Side-chain substitutions in a minibinder against protein adenylyltransferase

The target is a protein adenylyltransferase from Enterobacteriaceae.

Target sequence: MNLYLGDTPFCHFARIEEEGNALMQALEQEDYLNGLPREIFIERLSWFYGEINVLHPFRLGNGLTQRIFFEQLAIHAGYLLDWRDVDPAGWSAACQQSAMGDPAPLVAIFRKVVSEARESE

Starting minibinder: SAEELIQKWIRALQRFKAEAIKFRRELQEHPENRTKQQAIEELFGFLLWFMLAAALSMHAAKEGRSKKGQREVQRIADEIKQIMGETLEEILAQ

Structure prediction before any mutation:
């Protein structure tokens, strides 16, 4: 479904609120991914990323907004994300495979990205 | 600690605000870079991520029982909503 309702200019935030509320309810049901062992956290984080990306693919793919959100979600759950070694082409391909029903490549990338939270200065 | 986590979320929201301002500026300065539909799609993608971040920030502030944190989260979230609403109006006026 596109972001328009026919020829009517899209002036409503209501659709975004509905989708955002549904995602927040799903996160709340999973306790915002708190208390998960590392491998389970990686699997659930990858799943949420894949689902959100299918609904609203960010045109830049690696936008700072997306990164900020997931970094803070991870910190809240006790993990850190380090994106420095992620190959952009590999990331795009993994997201595409996840959208086609194969999340394994995306999970593999997140496994490299996720580390246990450590106290930093 | 709960206060440290709340402060990290407040800083994250401030970064979201900076990104909203930057996006609005890009649309104003380089209108040829996007169609109206593309600009709307990017704005809605941003809105989704902002709503998630604002909700989690408020959750963290409530879990930490920080009324100061809750007020600050709400203030920044209201500022971002205003920027994004004005941005949508500008896109639709094109």
């Amino acid at each position: 479904m596109n972001l328009y309702l026919g020829d009517t200019p899209f002036c409503h935030f209501a659709r975004i609120e509905e989708e955002g509320n549904a995602l927040m309810q799903a996160l709340e049901q999973e306790d915002y991914l708190n208390g998960l062992p590392r491998e389970i956290f990686i699997e659930r984080l990858s799943w949420f990323y894949g689902e959100i990306n299918v609904l609203h693919p960010f045109r830049l793919g690696n936008g700072l907004t997306q990164r900020i959100f997931f970094e803070q979600l991870a910190i809240h759950a006790g993990y850190l994300l380090d994106w420095r070694d992620v190959d952009p082409a590999g990331w795009s391909a993994a997201c595409q495979q996840s959208a086609m029903g194969d999340p394994a490549p995306l999970v593999a990338i997140f496994r490299k990205v996720v580390s246990e939270a450590r106290e930093s200065e | 600690s709960a206060e440290e986590l709340i402060q990290k979320w407040i800083r994250a929201l401030q970064r979201f605000k900076a990104e909203a301002i930057k996006f609005r500026r890009e649309l104003q300065e380089h209108p040829e870079n996007r169609t109206k539909q593309q600009a709307i799609e990017e704005l809605f993608g941003f809105l989704l991520w902002f709503m998630l971040a604002a909700a989690l920030s408020m959750h963290a502030a409530k879990e930490g029982r920080s009324k100061k944190g809750q007020r600050e989260v709400q203030r920044i979230a209201d500022e971002i909503k205003q920027i994004m609403g004005e941005t949508l109006e500008e896109i639709l006026a094109q």

Every structure and binding outcome described here is a computed prediction, not a measurement.

The first mutant carries K8S in the binder's first helix, where the lysine only grazes target Q72 and I75. In the presence of K8S, predicted binding appears enhanced. The serine forms a hydrogen bond to Q72, and binder L5 now rests against I75. A short polar group probably fits this spot better than a long, flexible lysine. This mutant becomes the parent, the design on which further substitutions are made and against which they are judged.

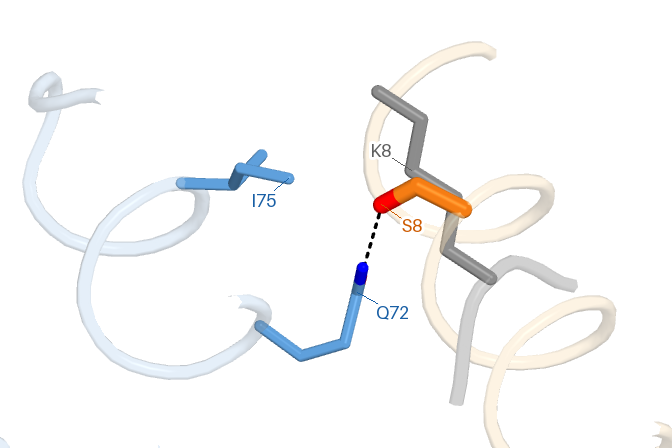
K8S beside target Q72 and I75, with the old side chain in gray, the new one in orange and target residues in blue. These views use one predicted model apiece and draw its polar contacts as dashes; a bond that most other predictions lack is treated as absent in the text.

A12E, a turn further along helix 1, replaces an alanine that sits against target Q72. It is expected to weaken binding severely. The binder can no longer be placed on the target with confidence, so there are no new contacts to read. Most likely a spot that suits a methyl group has no room for a larger, charged side chain. The parent keeps A12.

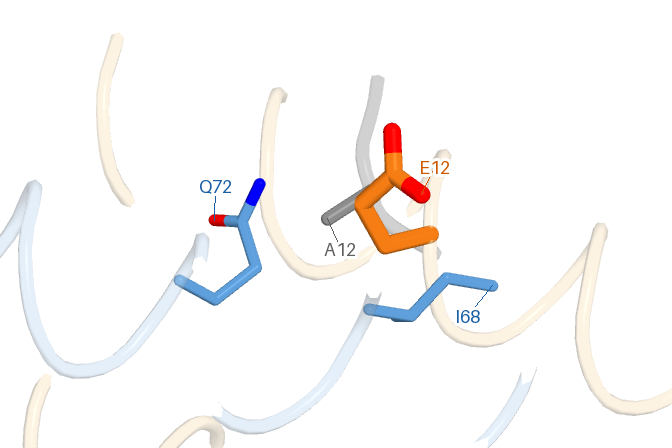
A12E with target I68 and Q72.

W9E swaps a helix 1 tryptophan, which lies against target F69 and Q72, for glutamate. Introduce it and what you get is no shift in predicted binding. The glutamate still touches Q72 but not F69, while binder L56 picks up target Q72 and L73. The large ring apparently brings little net benefit. W9E is not carried forward.

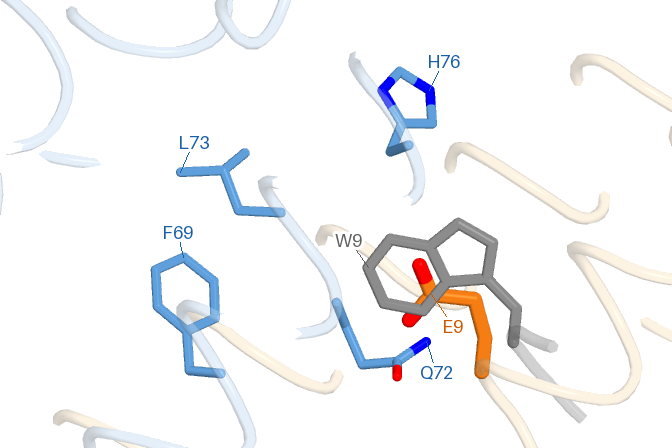
W9E with target F69, Q72, L73 and H76.

In helix 2, W49I replaces a tryptophan that contacts target I52, T65, Q66, F69 and F70. The W49I variant is predicted to engage the target more strongly than the parent does. Isoleucine holds all of those partners except F70, and binder F16, L47 and L48 gain contacts with target F69, I16 and L23, respectively, although binder R15 loses a salt bridge to target E71. A smaller side chain may let the surrounding surfaces settle together. W49I joins the parent.

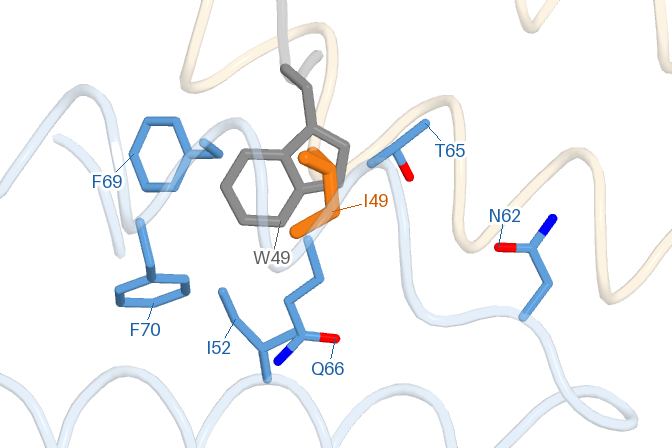
W49I with target I52, N62, T65, Q66, F69 and F70.

A55S adds a hydroxyl to a helix 2 alanine that touches target M24. With A55S, modelled binding comes out about equal to the parent's. Serine keeps the M24 contact, which suggests that a little polarity is tolerated here. The alanine stays.

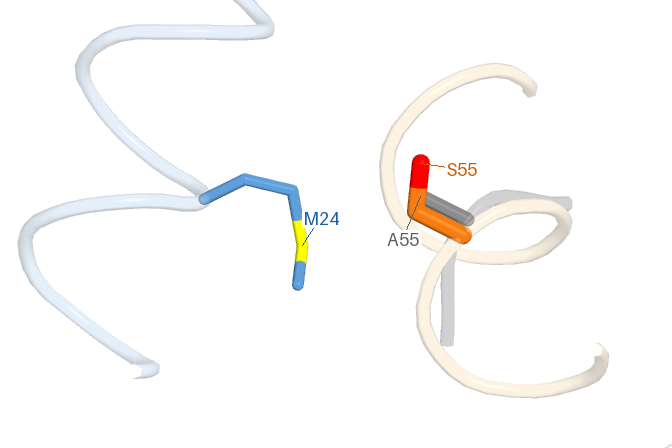
A55S with target M24.

A53Y puts an aromatic ring on helix 2, where alanine meets target F69. In its presence, computed binding appears diminished. The tyrosine lies against target T65 and F69 and hydrogen bonds to their backbone, but binder F16 loses target I68 and F69, and binder F46 loses T65. The ring seems to win its contacts by displacing its neighbors, and the mutant is set aside.

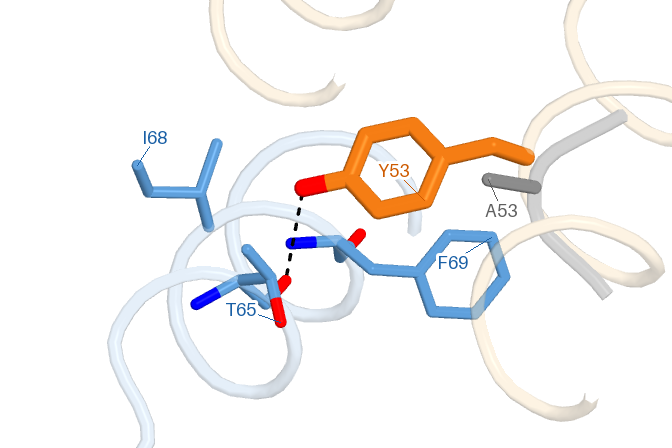
A53Y with target T65, I68 and F69.

W9A cuts the helix 1 tryptophan, still against target F69 and Q72, down to a methyl group. This substitution is expected to improve binding. The alanine only brushes Q72, but binder R15 regains its salt bridge to target E71 and binder M51 reaches target G20 and M24, while some contacts with F69 fall away. Since glutamate brings no predicted gain here, the benefit may depend on removing bulk without adding a charge. W9A is carried forward.

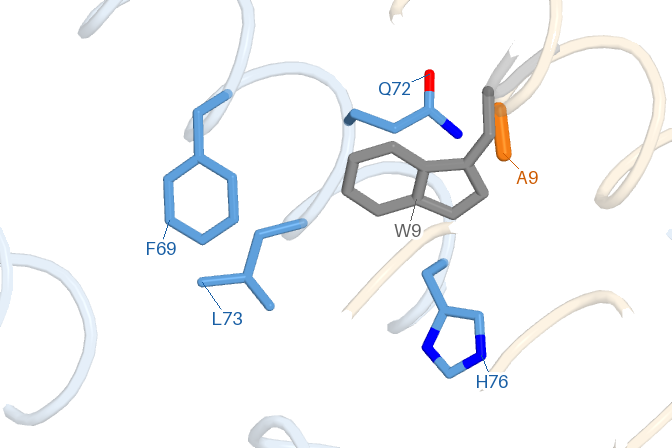
W9A with target F69, Q72, L73 and H76.

I49N places a polar amide in helix 2, where isoleucine now touches target I52, T65 and Q66. Make this change and the prediction shows no real shift in binding. Asparagine keeps T65 and Q66 but lets go of I52. Taken with W49I, this suggests that modest size matters more at this position than hydrophobicity. The parent retains I49.

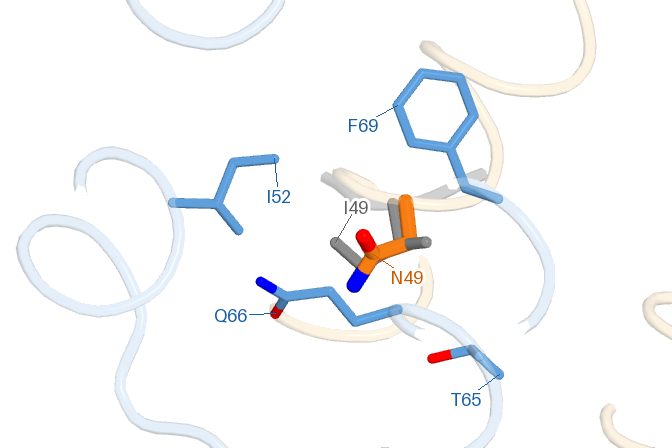
I49N with target I52, T65, Q66 and F69.

S1I changes the binder's first residue, which lies ahead of helix 1 and meets target E121, partly through a hydrogen bond between backbones. The S1I variant is predicted to engage the target about as strongly as the parent. Isoleucine finds no lasting partner, so the contact between these chain ends is probably worth little. The serine stays.

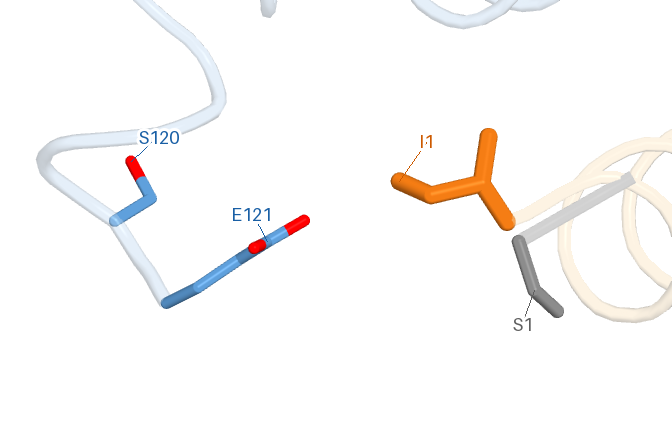
S1I with target S120 and E121.

L56Y enlarges a helix 2 leucine nestled among target Y32, F69, Q72, L73 and H76. With L56Y, predicted binding comes out far weaker than for the parent. Tyrosine keeps the aromatic partners but loses Q72 and L73, and the hydrogen bond from binder E63 to target H76 disappears. The likely cause is shape, with a branched leucine fitting a hollow that a long, flat ring cannot. L56 is retained.

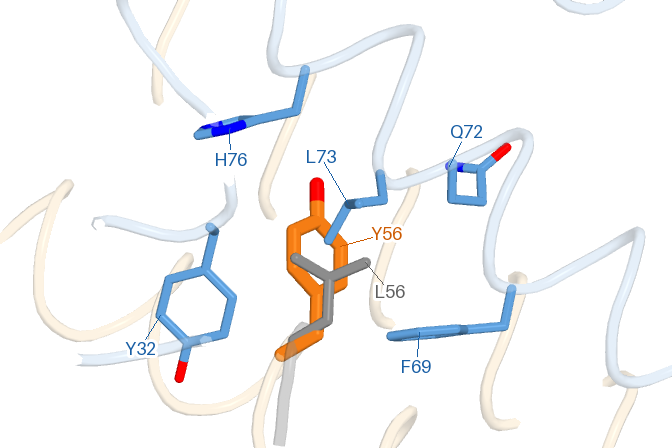
L56Y with target Y32, F69, Q72, L73 and H76.

R15A removes the helix 1 arginine that leans on target I68 and forms the salt bridge with E71. In the presence of R15A, modelled binding appears unaffected. Alanine has no salt bridge and hardly reaches I68. The charge pair may add little overall, as is common when water competes for both partners. The parent is unchanged.

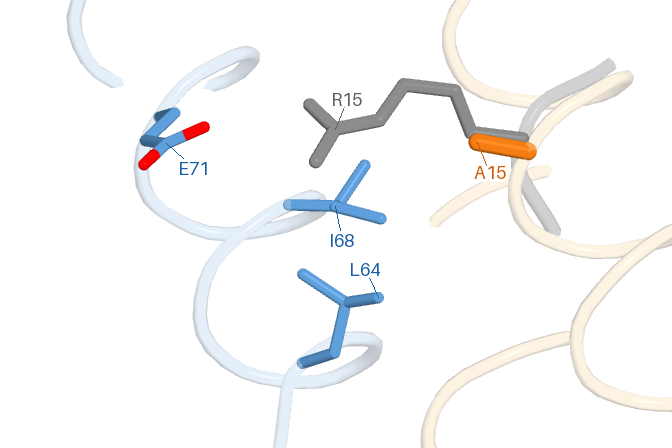
R15A with target L64, I68 and E71.

E4D shortens a glutamate early in helix 1 that has no consistent contact with the target. It is expected to leave binding as is. Aspartate has no such contact either and carries the same charge, which probably explains the result. It is not adopted.

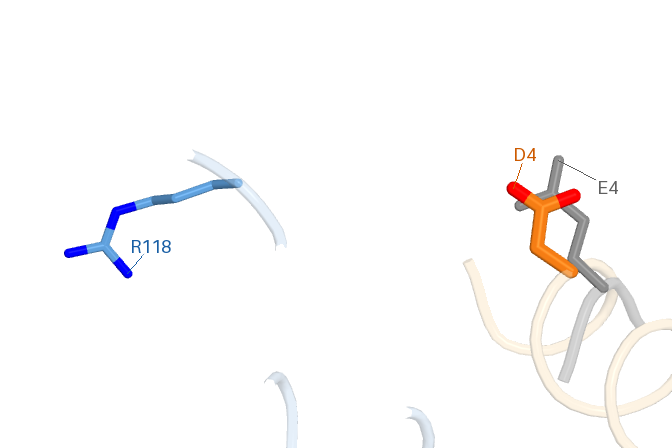
E4D with target R118.

L47E puts a charge on helix 2, where leucine touches target F13 and I16. Introduce it and predicted binding holds about steady. The glutamate makes no stable contact, but binder I40 moves against F13. That may compensate for the leucine, or the position may be peripheral enough for a charge to turn toward water. The parent keeps L47.

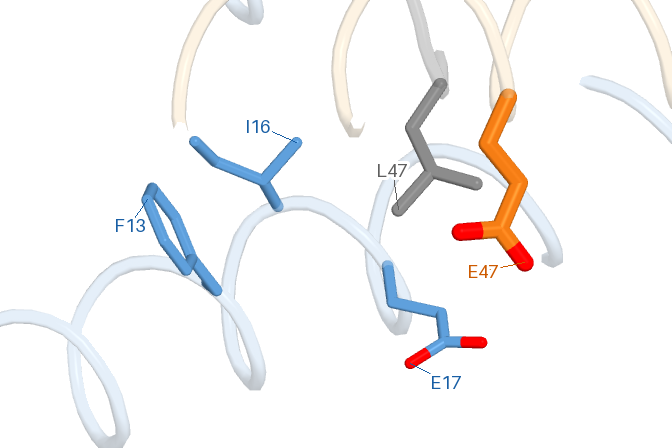
L47E with target F13, I16 and E17.

E42D shortens a helix 2 glutamate that just skims target L60. In the prediction, this variant engages the target about as strongly as the parent. Aspartate forms a salt bridge with target R59, but as at binder position 15, a charge pair seems to count for little. E42 stays.

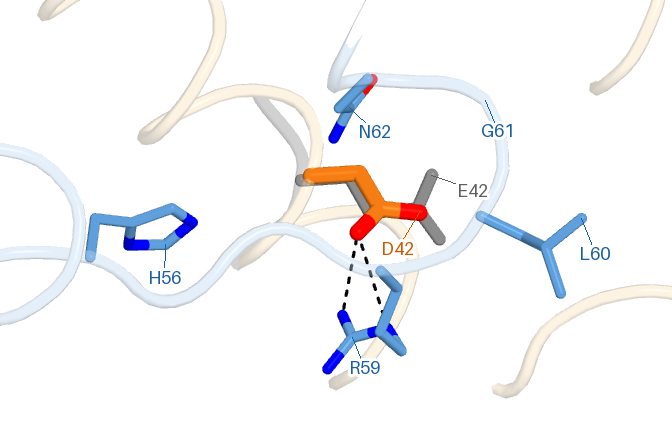
E42D with target H56, R59, L60, G61 and N62.

A55G strips away the helix 2 methyl group that touches target M24. With A55G, computed binding comes out level with the parent's. Glycine gives up M24 and has only a glancing contact with target Y32. Since serine is also tolerated, the alanine's contact looks dispensable, though the parent keeps it.

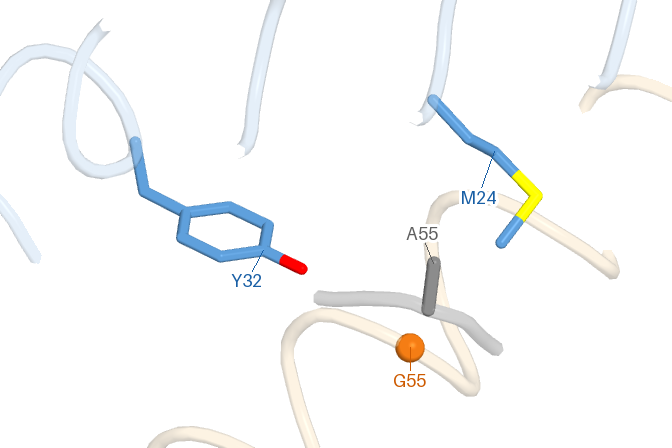
A55G with target M24 and Y32.

Q37E adds a negative charge near the start of helix 2, where glutamine has no regular partner on the target. In its presence, predicted binding appears unchanged. Glutamate finds no partner either, so the position probably lies outside the working interface. The substitution is dropped.

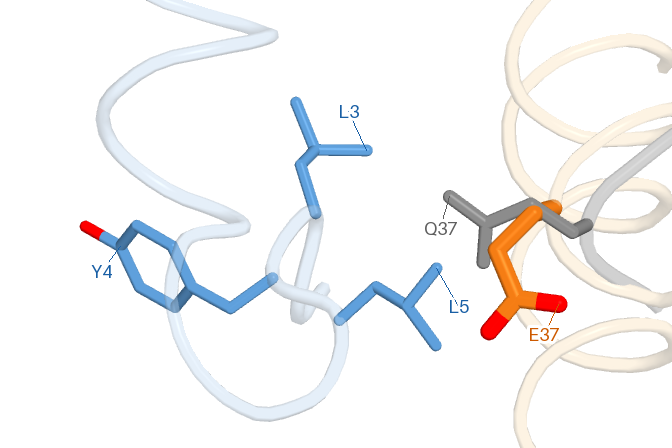
Q37E with target L3, Y4 and L5.

L92M alters a helix 3 leucine in faint contact with target P9. It is expected to leave binding where it is. Methionine rests against target L5, but trading one hydrophobic residue for another at this edge seems to matter little. L92 remains.

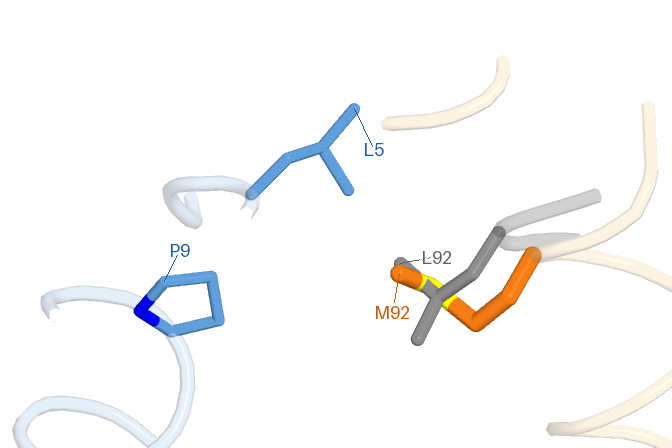
L92M with target L5 and P9.

E19L replaces a helix 1 glutamate lying against target L64 and T65. Put leucine there and what you get is much the same modelled binding. It touches the same residues, which suggests that the carbon stem of glutamate already supplies what this patch can use. The parent keeps E19.

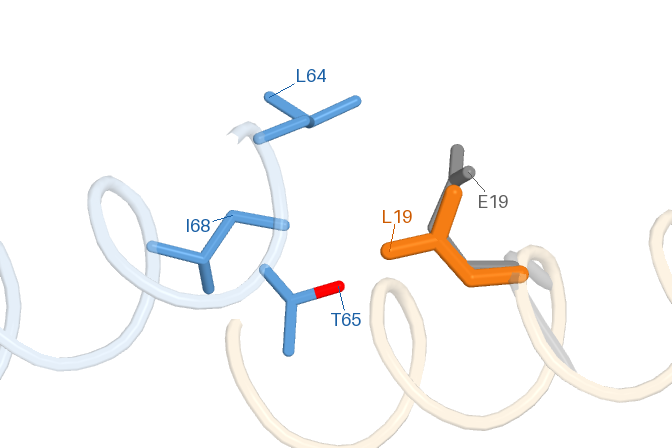
E19L with target L64, T65 and I68.

A53L enlarges the helix 2 alanine that, in the current parent, scarcely reaches target F69. The A53L variant is predicted to engage the target more strongly than the parent does. Leucine settles against target F69 and Q72, while binder M51 gains target N21 and binder E41 gains a backbone hydrogen bond with target H56. Leucine plausibly fills a gap without the crowding inferred for tyrosine. However, the tyrosine mutant still has W9, so room opened by W9A may also contribute. A53L is kept.

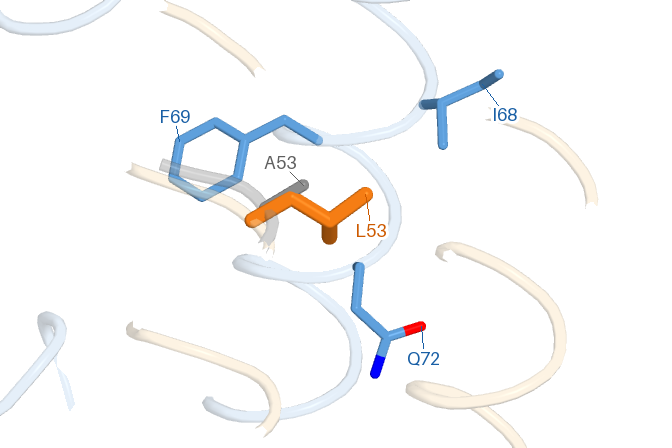
A53L with target I68, F69 and Q72.

The best design overall combines K8S, W9A, W49I and A53L. Its predicted binding is far better than that of the starting design, and its interface is modelled with confidence.

Final minibinder: SAEELIQSAIRALQRFKAEAIKFRRELQEHPENRTKQQAIEELFGFLLIFMLLAALSMHAAKEGRSKKGQREVQRIADEIKQIMGETLEEILAQ

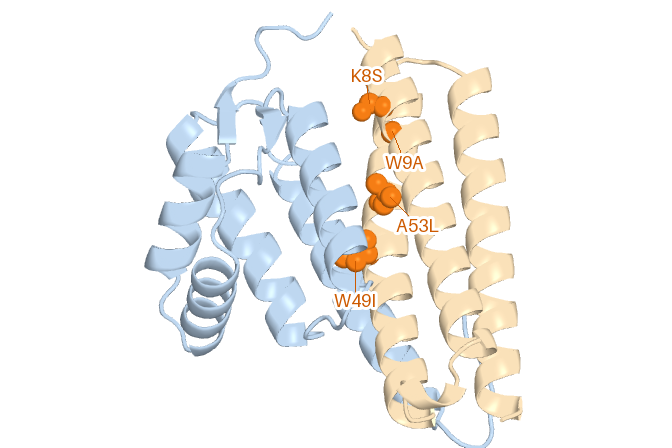
The whole final complex, with the target in pale blue, the binder in pale orange and the side chains that differ from the start as orange spheres.

The predictions favor a binder that lays mostly medium-sized, nonpolar side chains against the target's helices, especially the stretch from T65 to H76. Binder helix 2 carries most of the interface. Position 56 favors leucine among target Y32, F69, Q72, L73 and H76, and position 53 favors leucine against F69 and Q72, at least with alanine at position 9. Position 49 favors something smaller than tryptophan, with isoleucine and asparagine about equal. Binder F44, M51 and L52 extend the contact toward target F13, I16 and M24, though no mutant tests them.

On binder helix 1, the predictions favor small residues facing target Q72: serine at 8 for a hydrogen bond, and alanine at 9 and 12. They are largely indifferent to the salt bridges at binder positions 15 and 42, and to the substitutions tried at 1, 4, 19, 37, 47, 55 and 92. What they disfavor is tyrosine at 53 and, much more strongly, glutamate at 12 or tyrosine at 56.